# Substitutions in a minibinder against an ANTAR domain-containing protein

The target was an ANTAR domain-containing protein from Streptomycetaceae.

Target sequence: MELRARNEQLGRALASRAEIDQARGMVMALAPCSSDRAWDLLVDVSQHCNIKLRDVAAALVATTEDQTLPQPIRRELRQALRHLQATGRR

Starting binder sequence: SVMTDIAQVLKDYEKEAQKEVKKAKDNGESMQAAGLKVFHKYAKKVDAIPGITLDQALETLLKMLGILNDIINQ

Predicted structure:
């Protein structure tokens, strides 16, 4: 039981990390921006929505399978991308 | 109309992305880099659609990324 539970938890963690990496690649395309800036954007969206980073990433990745991006995440993503795309200034 | 222009951009984008990603795969080059080059070319066309709103543009770009993901992973 202990070993099997650990393997299941590791599998879930790896799947979450894969989705975060994919979401980061999507942000790099949308902006565009570096991978570090894409990471910072995803963290900012997560914090402003009060939604865990893995859930933000999963929602973004799900749009590649015709899922609708939830409104809180969509709003914060749109704002973050607009600011980054418009000027590159602070 | 904005919707007709969006539909045309998506159609042209998918055709060119399929061609360029396949060419990159056949040449042993990065499919992601080839697809992203096409994505950015057409992203500019989306932004140039007269009357397009920011929400419409974002929705279109997200659909374009989904299309690219499908092409790369086929």
């Amino acid at each position: 039981m202990e070993l099997r539970a650990r393997n299941e938890q590791l599998g879930r963690a790896l799947a979450s990390r894969a989705e975060i990496d994919q979401a980061r690649g999507m942000v790099m395309a949308l902006a565009p921006c570096s991978s570090d800036r894409a990471w910072d954007l995803l963290v900012d969206v997560s914090q402003h929505c009060n939604i865990k980073l893995r859930d933000v990433a999963a929602a973004l990745v799900a749009t590649t399978e015709d899922q609708t991006l939830p409104q809180p995440i969509r709003r914060e993503l749109r704002q973050a991308l607009r600011h980054l795309q418009a000027t590159g200034r602070r | 109309s904005v919707m007709t222009d969006i539909a045309q951009v998506l159609k042209d984008y998918e055709k060119e992305a399929q061609k360029e990603v396949k060419k990159a795969k056949d040449n042993g080059e990065s499919m992601q880099a080839a697809g992203l080059k096409v994505f950015h070319k057409y992203a500019k066309k989306v932004d140039a659609i007269p009357g397009i709103t920011l929400d419409q543009a974002l929705e279109t770009l997200l659909k374009m990324l989904g299309i690219l993901n499908d092409i790369i992973n086929q």

All structures and binding outcomes described here were predicted by computation, and none was measured in an experiment.

## Trial 1: E59M

Given E59M in helix 3, the binder was expected to bind far better than the starting sequence. The starting binder had no reliable placement on the target, whereas the variant docked with M59 against target R74. Methionine's flexible, nonpolar side chain may have suited the hydrocarbon stem of that arginine. This variant became the parent sequence.

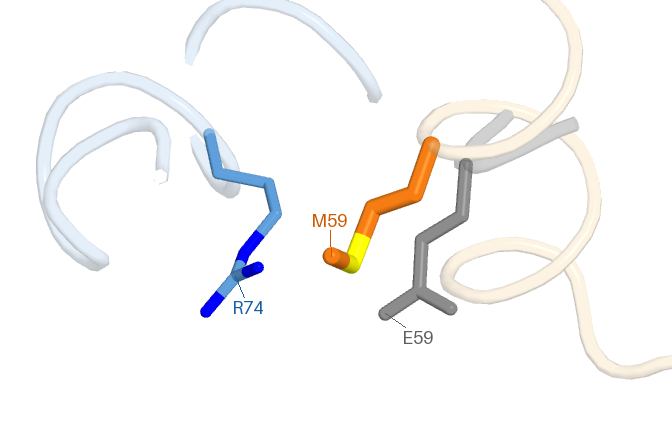
E59M beside target R74, with the old side chain gray, the new one orange and the target residue blue. Dashes in these pictures mark polar contacts in a single prediction; some don't hold up in repeat predictions, and the text doesn't count them.

## Trial 2: L58K

The computed effect of L58K in helix 3 was strongly negative for binding, and the parent sequence was kept. Binder L58 had rested against target L77 and R78, but the variant could not be placed with confidence. Lysine probably sacrificed nonpolar packing while bringing a positive charge close to an arginine.

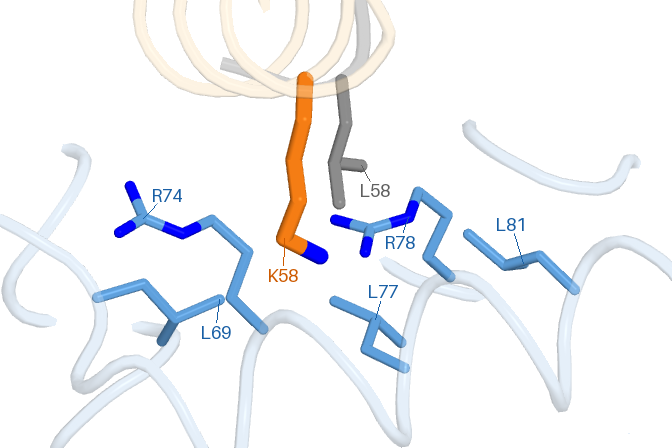
L58K overlaid on the parent pose, near target L77 and R78.

## Trial 3: F39Y, L54V and L58V

With F39Y in helix 2 and L54V and L58V in helix 3, predicted binding was much looser, and the variant was dropped. Binder F39 had touched target A29, while the two leucines had covered target L77, R78 and R82. No dependable complex remained, and the three effects could not be separated.

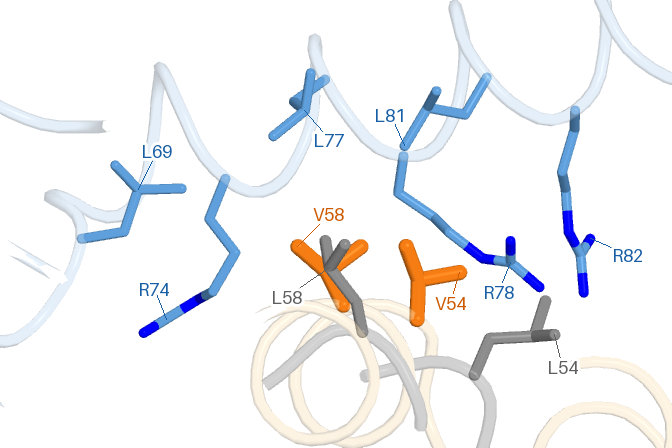
L58V and L54V beside target L77, R78 and R82.

## Trial 4: L54W, L58M and K63Y

The binder bearing L54W, L58M and K63Y, all in helix 3, was predicted to underperform the parent sequence severely and was discarded. The leucines had packed along target L77, R78 and R82, and binder K63 had formed a salt bridge with target D66. Docking became uncertain, possibly through altered packing, the lost charge or both.

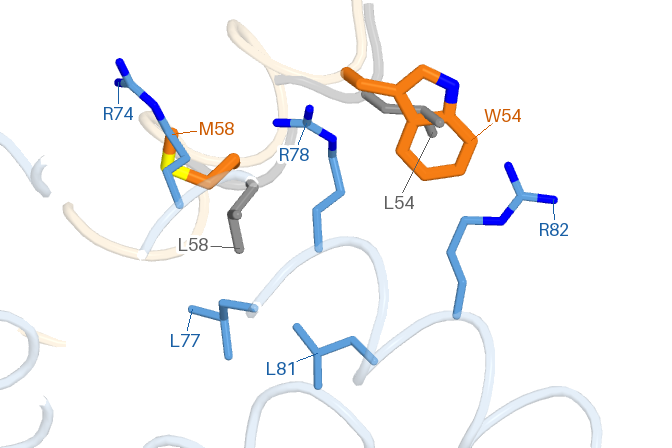
L54W and L58M overlaid on the parent pose, near target L77, R78 and R82.

## Trial 5: D55T and L61V

With D55T and L61V in helix 3, the modelled complex was far looser, so the parent sequence stood. Binder D55 had made salt bridges to target R74 and R78, and binder L61 had touched target L30. The variant lacked a reliable placement. Threonine's missing charge or valine's shorter reach could have contributed.

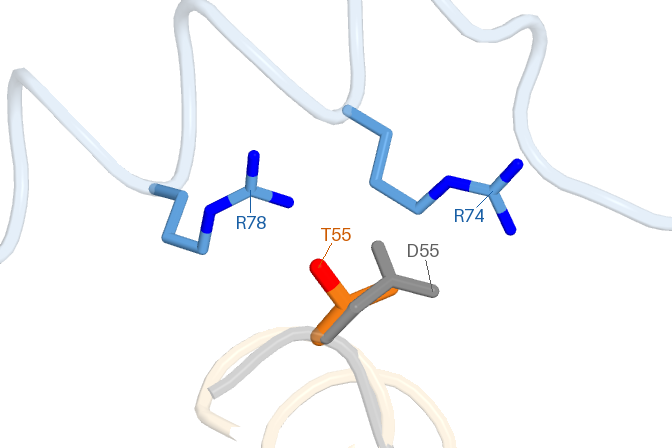
D55T overlaid on the parent pose, near target R74 and R78.

## Trial 6: K63Y

Given K63Y alone, the binder was expected to fall far short of the parent sequence, which was retained. Removing this helix 3 lysine, the partner of target loop residue D66, left no convincing complex, suggesting that the salt bridge mattered. K63Y could therefore have accounted for trial 4 without either of its companions being harmful.

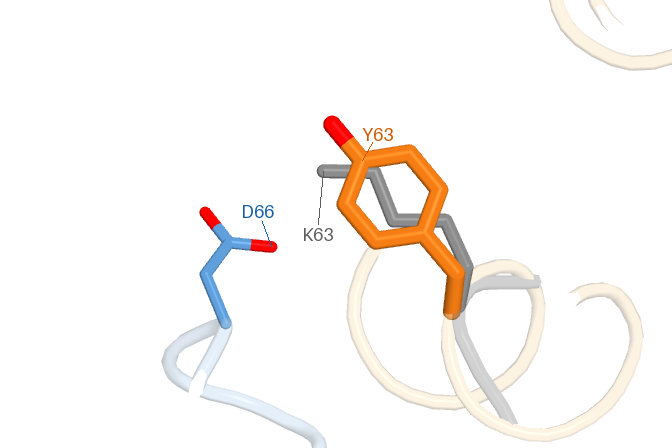
K63Y overlaid on the parent pose, near target D66.

## Trial 7: L54Q and L58Y

For L54Q and L58Y in helix 3, the computed effect on binding was sharply negative, and neither was kept. The leucines had lain against target L77, R78 and R82, whereas the variant had no trustworthy placement. Tyrosine may have been too bulky, although its effect was not isolated.

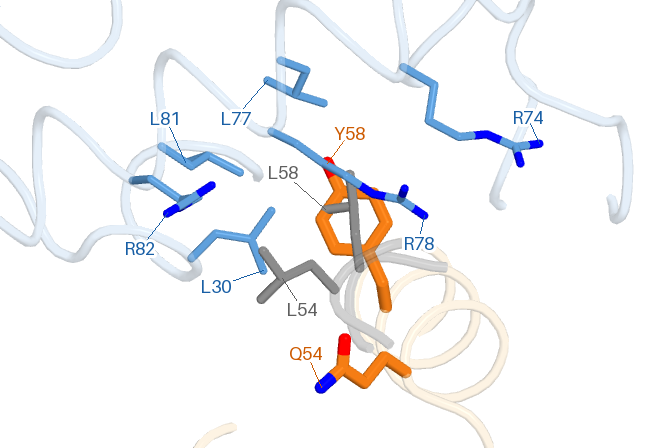
L58Y and L54Q beside target L77, R78 and R82.

## Trial 8: L65F

With L65F in helix 3, the binder was predicted to hold the target much more loosely, so leucine stayed. Binder L65 had nestled against target M26 and L30, and the variant no longer docked reliably. Both side chains were nonpolar, which pointed to the size or shape of the ring as the difficulty.

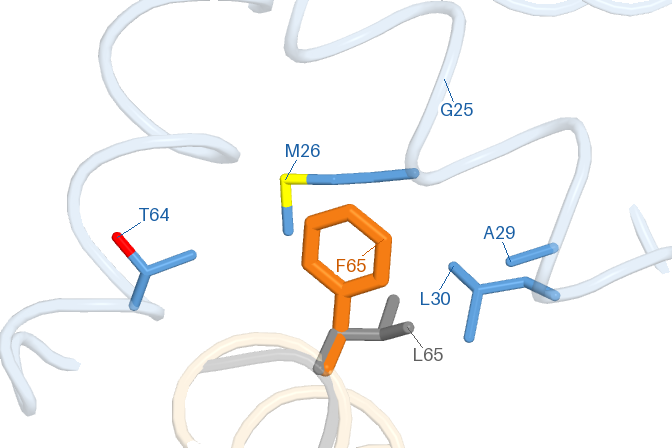
L65F overlaid on the parent pose, near target M26, A29 and L30.

## Trial 9: L58Y, G66D and N69H

The binder bearing L58Y, G66D and N69H in helix 3 greatly underperformed the parent sequence in the prediction and was set aside. Binder L58 had packed against target L77 and R78, binder G66 had only grazed target T64, and binder N69 had lacked a regular partner. Confidence in the complex collapsed, as it had with L58Y in trial 7, but no single cause was established.

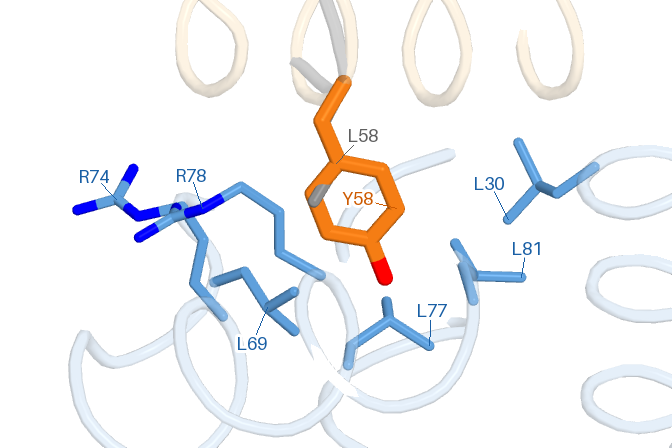
L58Y overlaid on the parent pose, near target L30, L77 and R78.

## Trial 10: F39W and L58D

With F39W in helix 2 and L58D in helix 3, the predicted complex was much looser, and both were rejected. The original residues had touched target A29, L77 and R78, while the variant's position was unresolved. Either the larger ring or a short, charged side chain at a packing site might have been responsible.

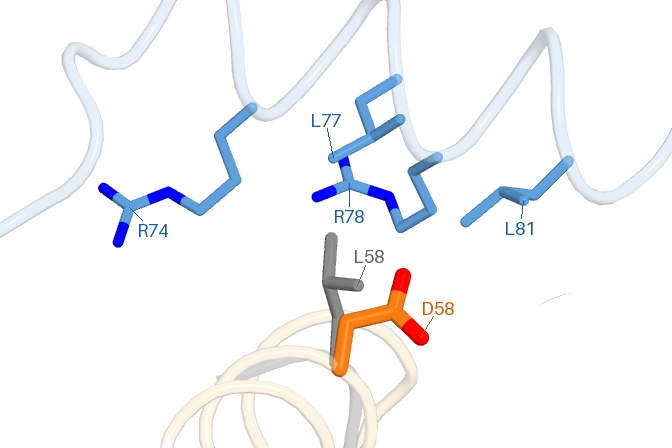
L58D overlaid on the parent pose, near target L77 and R78.

## Trial 11: L54E

Given L54E in helix 3, the binder was expected to surpass the parent sequence. Leucine had packed against target R78 and R82. Glutamate kept the R78 contact and formed a salt bridge with R82, probably a better match for this positive surface. Binder H40 also gained a hydrogen bond to the backbone of target A29. L54E joined E59M in the parent sequence.

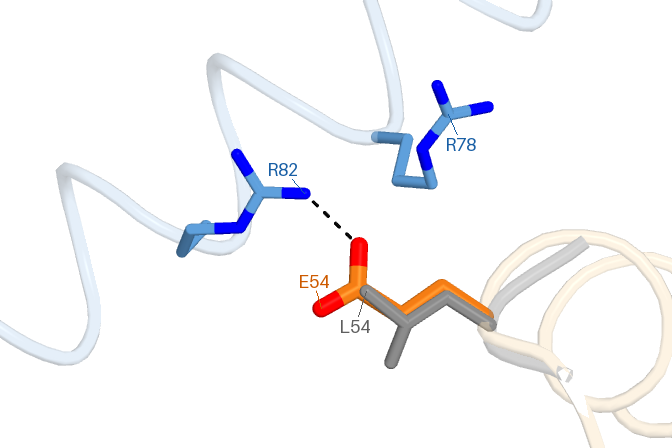
L54E beside target R78 and R82.

## Trial 12: F39M

Relative to the new parent sequence, F39M in helix 2 had a strongly negative computed effect on binding, and phenylalanine was retained. Both side chains packed against target A29, so the contacts did not explain the loss.

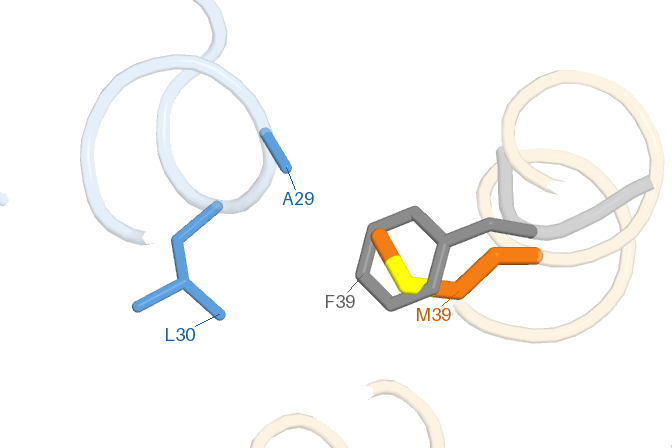
F39M beside target A29 and L30.

## Trial 13: M59Y and N69H

With M59Y and N69H in helix 3, predicted binding was far weaker, and the parent sequence stood. Binder M59 had lain against target L69 and R74, while binder N69 had merely brushed target Q22. No credible docking remained. A rigid ring may have fitted poorly in methionine's place, but N69H could also have contributed.

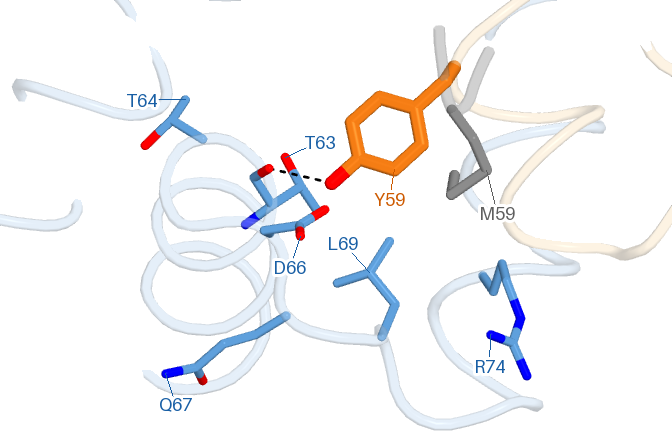
M59Y beside target T63, L69 and R74.

## Trial 14: D70R

The binder bearing D70R in helix 3 was predicted to perform much like the parent sequence and was not carried forward. Aspartate had lacked a consistent target contact, whereas arginine donated a hydrogen bond to the backbone of target T64. Binder H40 exchanged its bond to target A29 for packing against target P32, binder L65 gained contact with target A29, and binder L62 lost contact with target L30. These changes may have cancelled out.

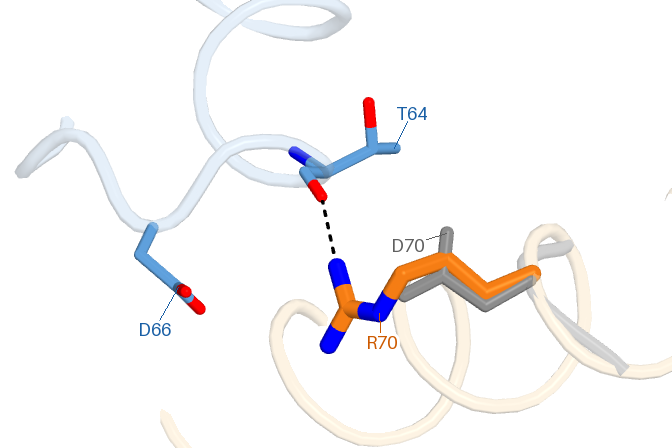
D70R beside target T64 and D66.

## Trial 15: A33E, L61K and N69K

With A33E in helix 2 and L61K and N69K in helix 3, the modelled complex was tighter than that of the parent sequence. Where asparagine had only skimmed target Q22, binder K69 packed against target T64, hydrogen-bonded to it and formed a salt bridge with target E65. Binder K61 preserved leucine's contact with target L30, presumably through its hydrocarbon stem, and binder L65 gained contact with target A29. Binder position 33 had no lasting target contact before or after. N69K offered the most visible explanation but was not tested alone. All three were carried forward.

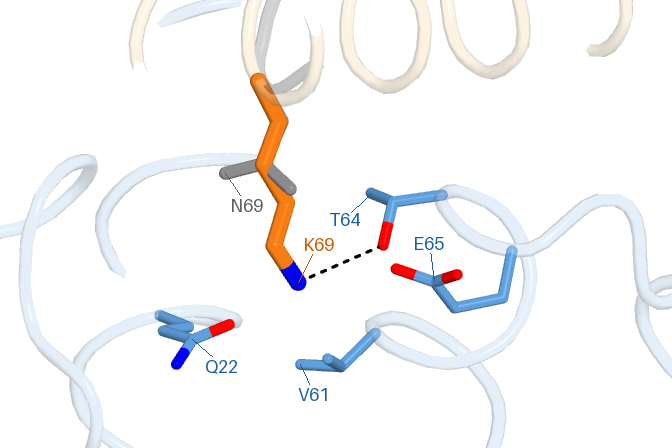
N69K near target Q22, T64 and E65, with the previous binder overlaid on the new pose.

## Trial 16: P50E and M59D

The computed effect of P50E in a loop and M59D in helix 3 was roughly flat for binding, leaving the parent sequence unchanged. Binder position 50 made no regular target contact in either form. Binder D59 replaced packing against target R74 with a salt bridge, perhaps offsetting the packing that binder E54 and L58 lost at target R78. An acid was thus tolerated here, so charge alone probably did not explain trial 1.

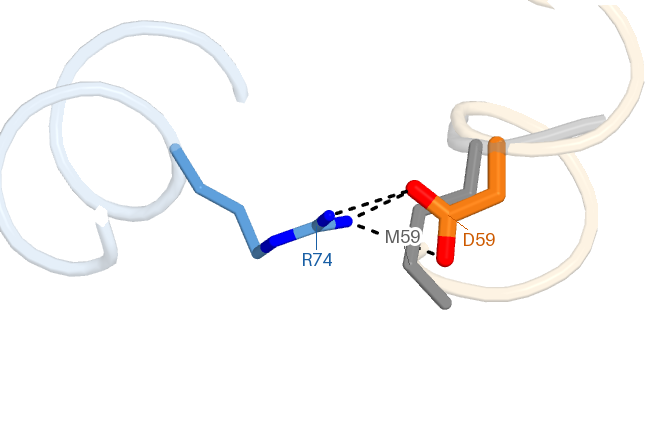
M59D beside target R74.

## Trial 17: H40N and L58V

Given H40N in helix 2 and L58V in helix 3, the binder was expected to fall far below the parent sequence, and neither was kept. Asparagine scarcely reached target A29, where histidine had packed. Valine touched target L81 in place of leucine's partners L30, L77 and R78. The lost packing apparently outweighed relief of a close approach between two acids, binder D70 and target E65.

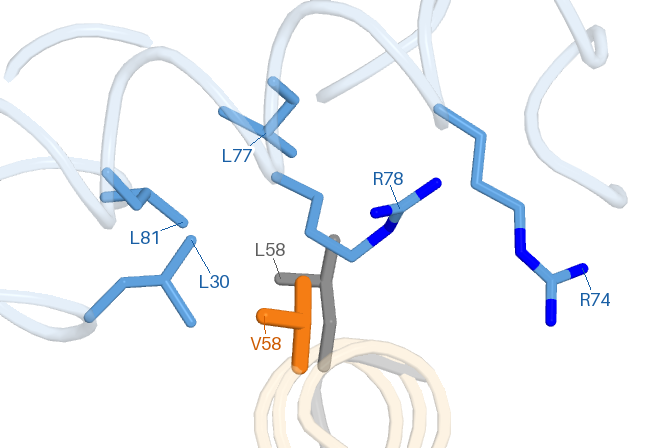
L58V beside target L30, L77, R78 and L81.

## Trial 18: L36A, D55P and L65Q

With L36A in helix 2 and D55P and L65Q in helix 3, predicted binding was much looser, and the variant was discarded. Binder L36 had lightly touched target A29, binder D55 had paired with target R74 and R78, and binder L65 had covered target M26, A29 and L30. The variant could not be docked reliably. Proline removed a charge and may have disturbed the helix, while glutamine probably suited the nonpolar patch poorly.

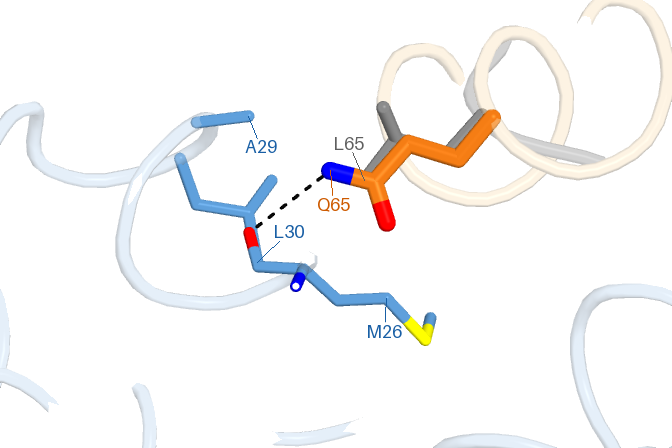
L65Q overlaid on the parent pose, near target M26, A29 and L30.

## Trial 19: E54W and D55Y

The binder bearing E54W and D55Y in helix 3 was predicted to outperform the parent sequence, and both were kept. Salt bridges to target R74, R78 and R82 disappeared. Instead, binder W54 packed against target R74 and R78, while binder Y55 lay against target L69 and R74, hydrogen-bonding to R74 and the L69 backbone.

Elsewhere, binder M59 shifted from target R74 to T63, binder K69 gained a hydrogen bond to target Q22, and binder L58 left target L77 and R78. Broad aromatic rings against arginines plausibly more than repaid the lost ion pairs, although neither substitution could be credited alone.

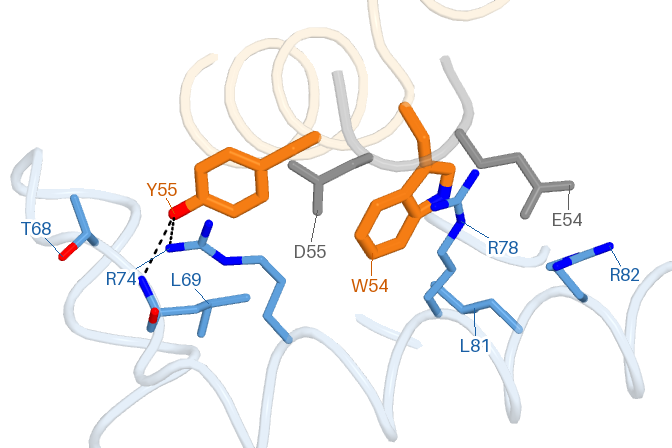
D55Y and E54W beside target L69, R74 and R78.

## What the predictions favored

The best design was that of trial 19, carrying A33E, L54W, D55Y, E59M, L61K and N69K relative to the start. It had a confidently modelled interface and far better predicted binding than the starting binder.

Final binder sequence: SVMTDIAQVLKDYEKEAQKEVKKAKDNGESMQEAGLKVFHKYAKKVDAIPGITWYQALMTKLKMLGILKDIINQ

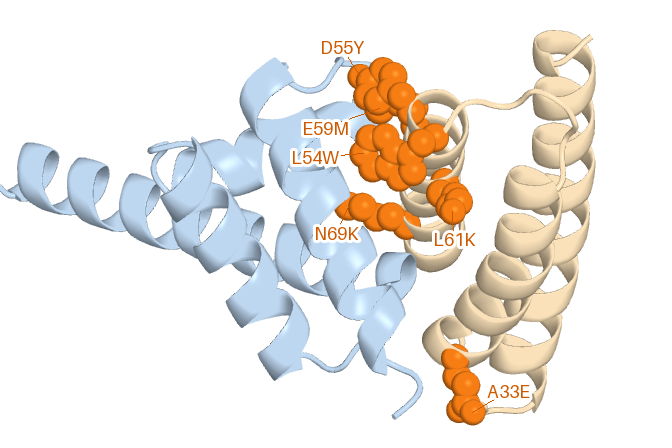
The final complex, with the target pale blue, the binder pale orange and side chains differing from the start as orange spheres.

Binder helix 3 carried most of the interface. Against the nonpolar patch of target M26, A29 and L30, the predictions favored keeping binder L58 and L65, together with F39 from helix 2. Binder L62 also packed there but was never varied, and either leucine or lysine at binder position 61 reached target L30.

Near the target's arginines, acids at binder positions 54 and 55 served well, and tryptophan with tyrosine served better. Binder position 59 favored methionine over glutamate, although aspartate was tolerated in a later background. The predictions also favored lysine at binder position 63, opposite target D66, and supported lysine at position 69 as a hydrogen bond donor.

The clearest substitutions to avoid were those that sharply weakened predicted binding on their own: a positive charge at a packing site (L58K), a ring in place of a packed leucine (L65F), loss of the partner for target D66 (K63Y) and removal of the ring beside target A29 (F39M).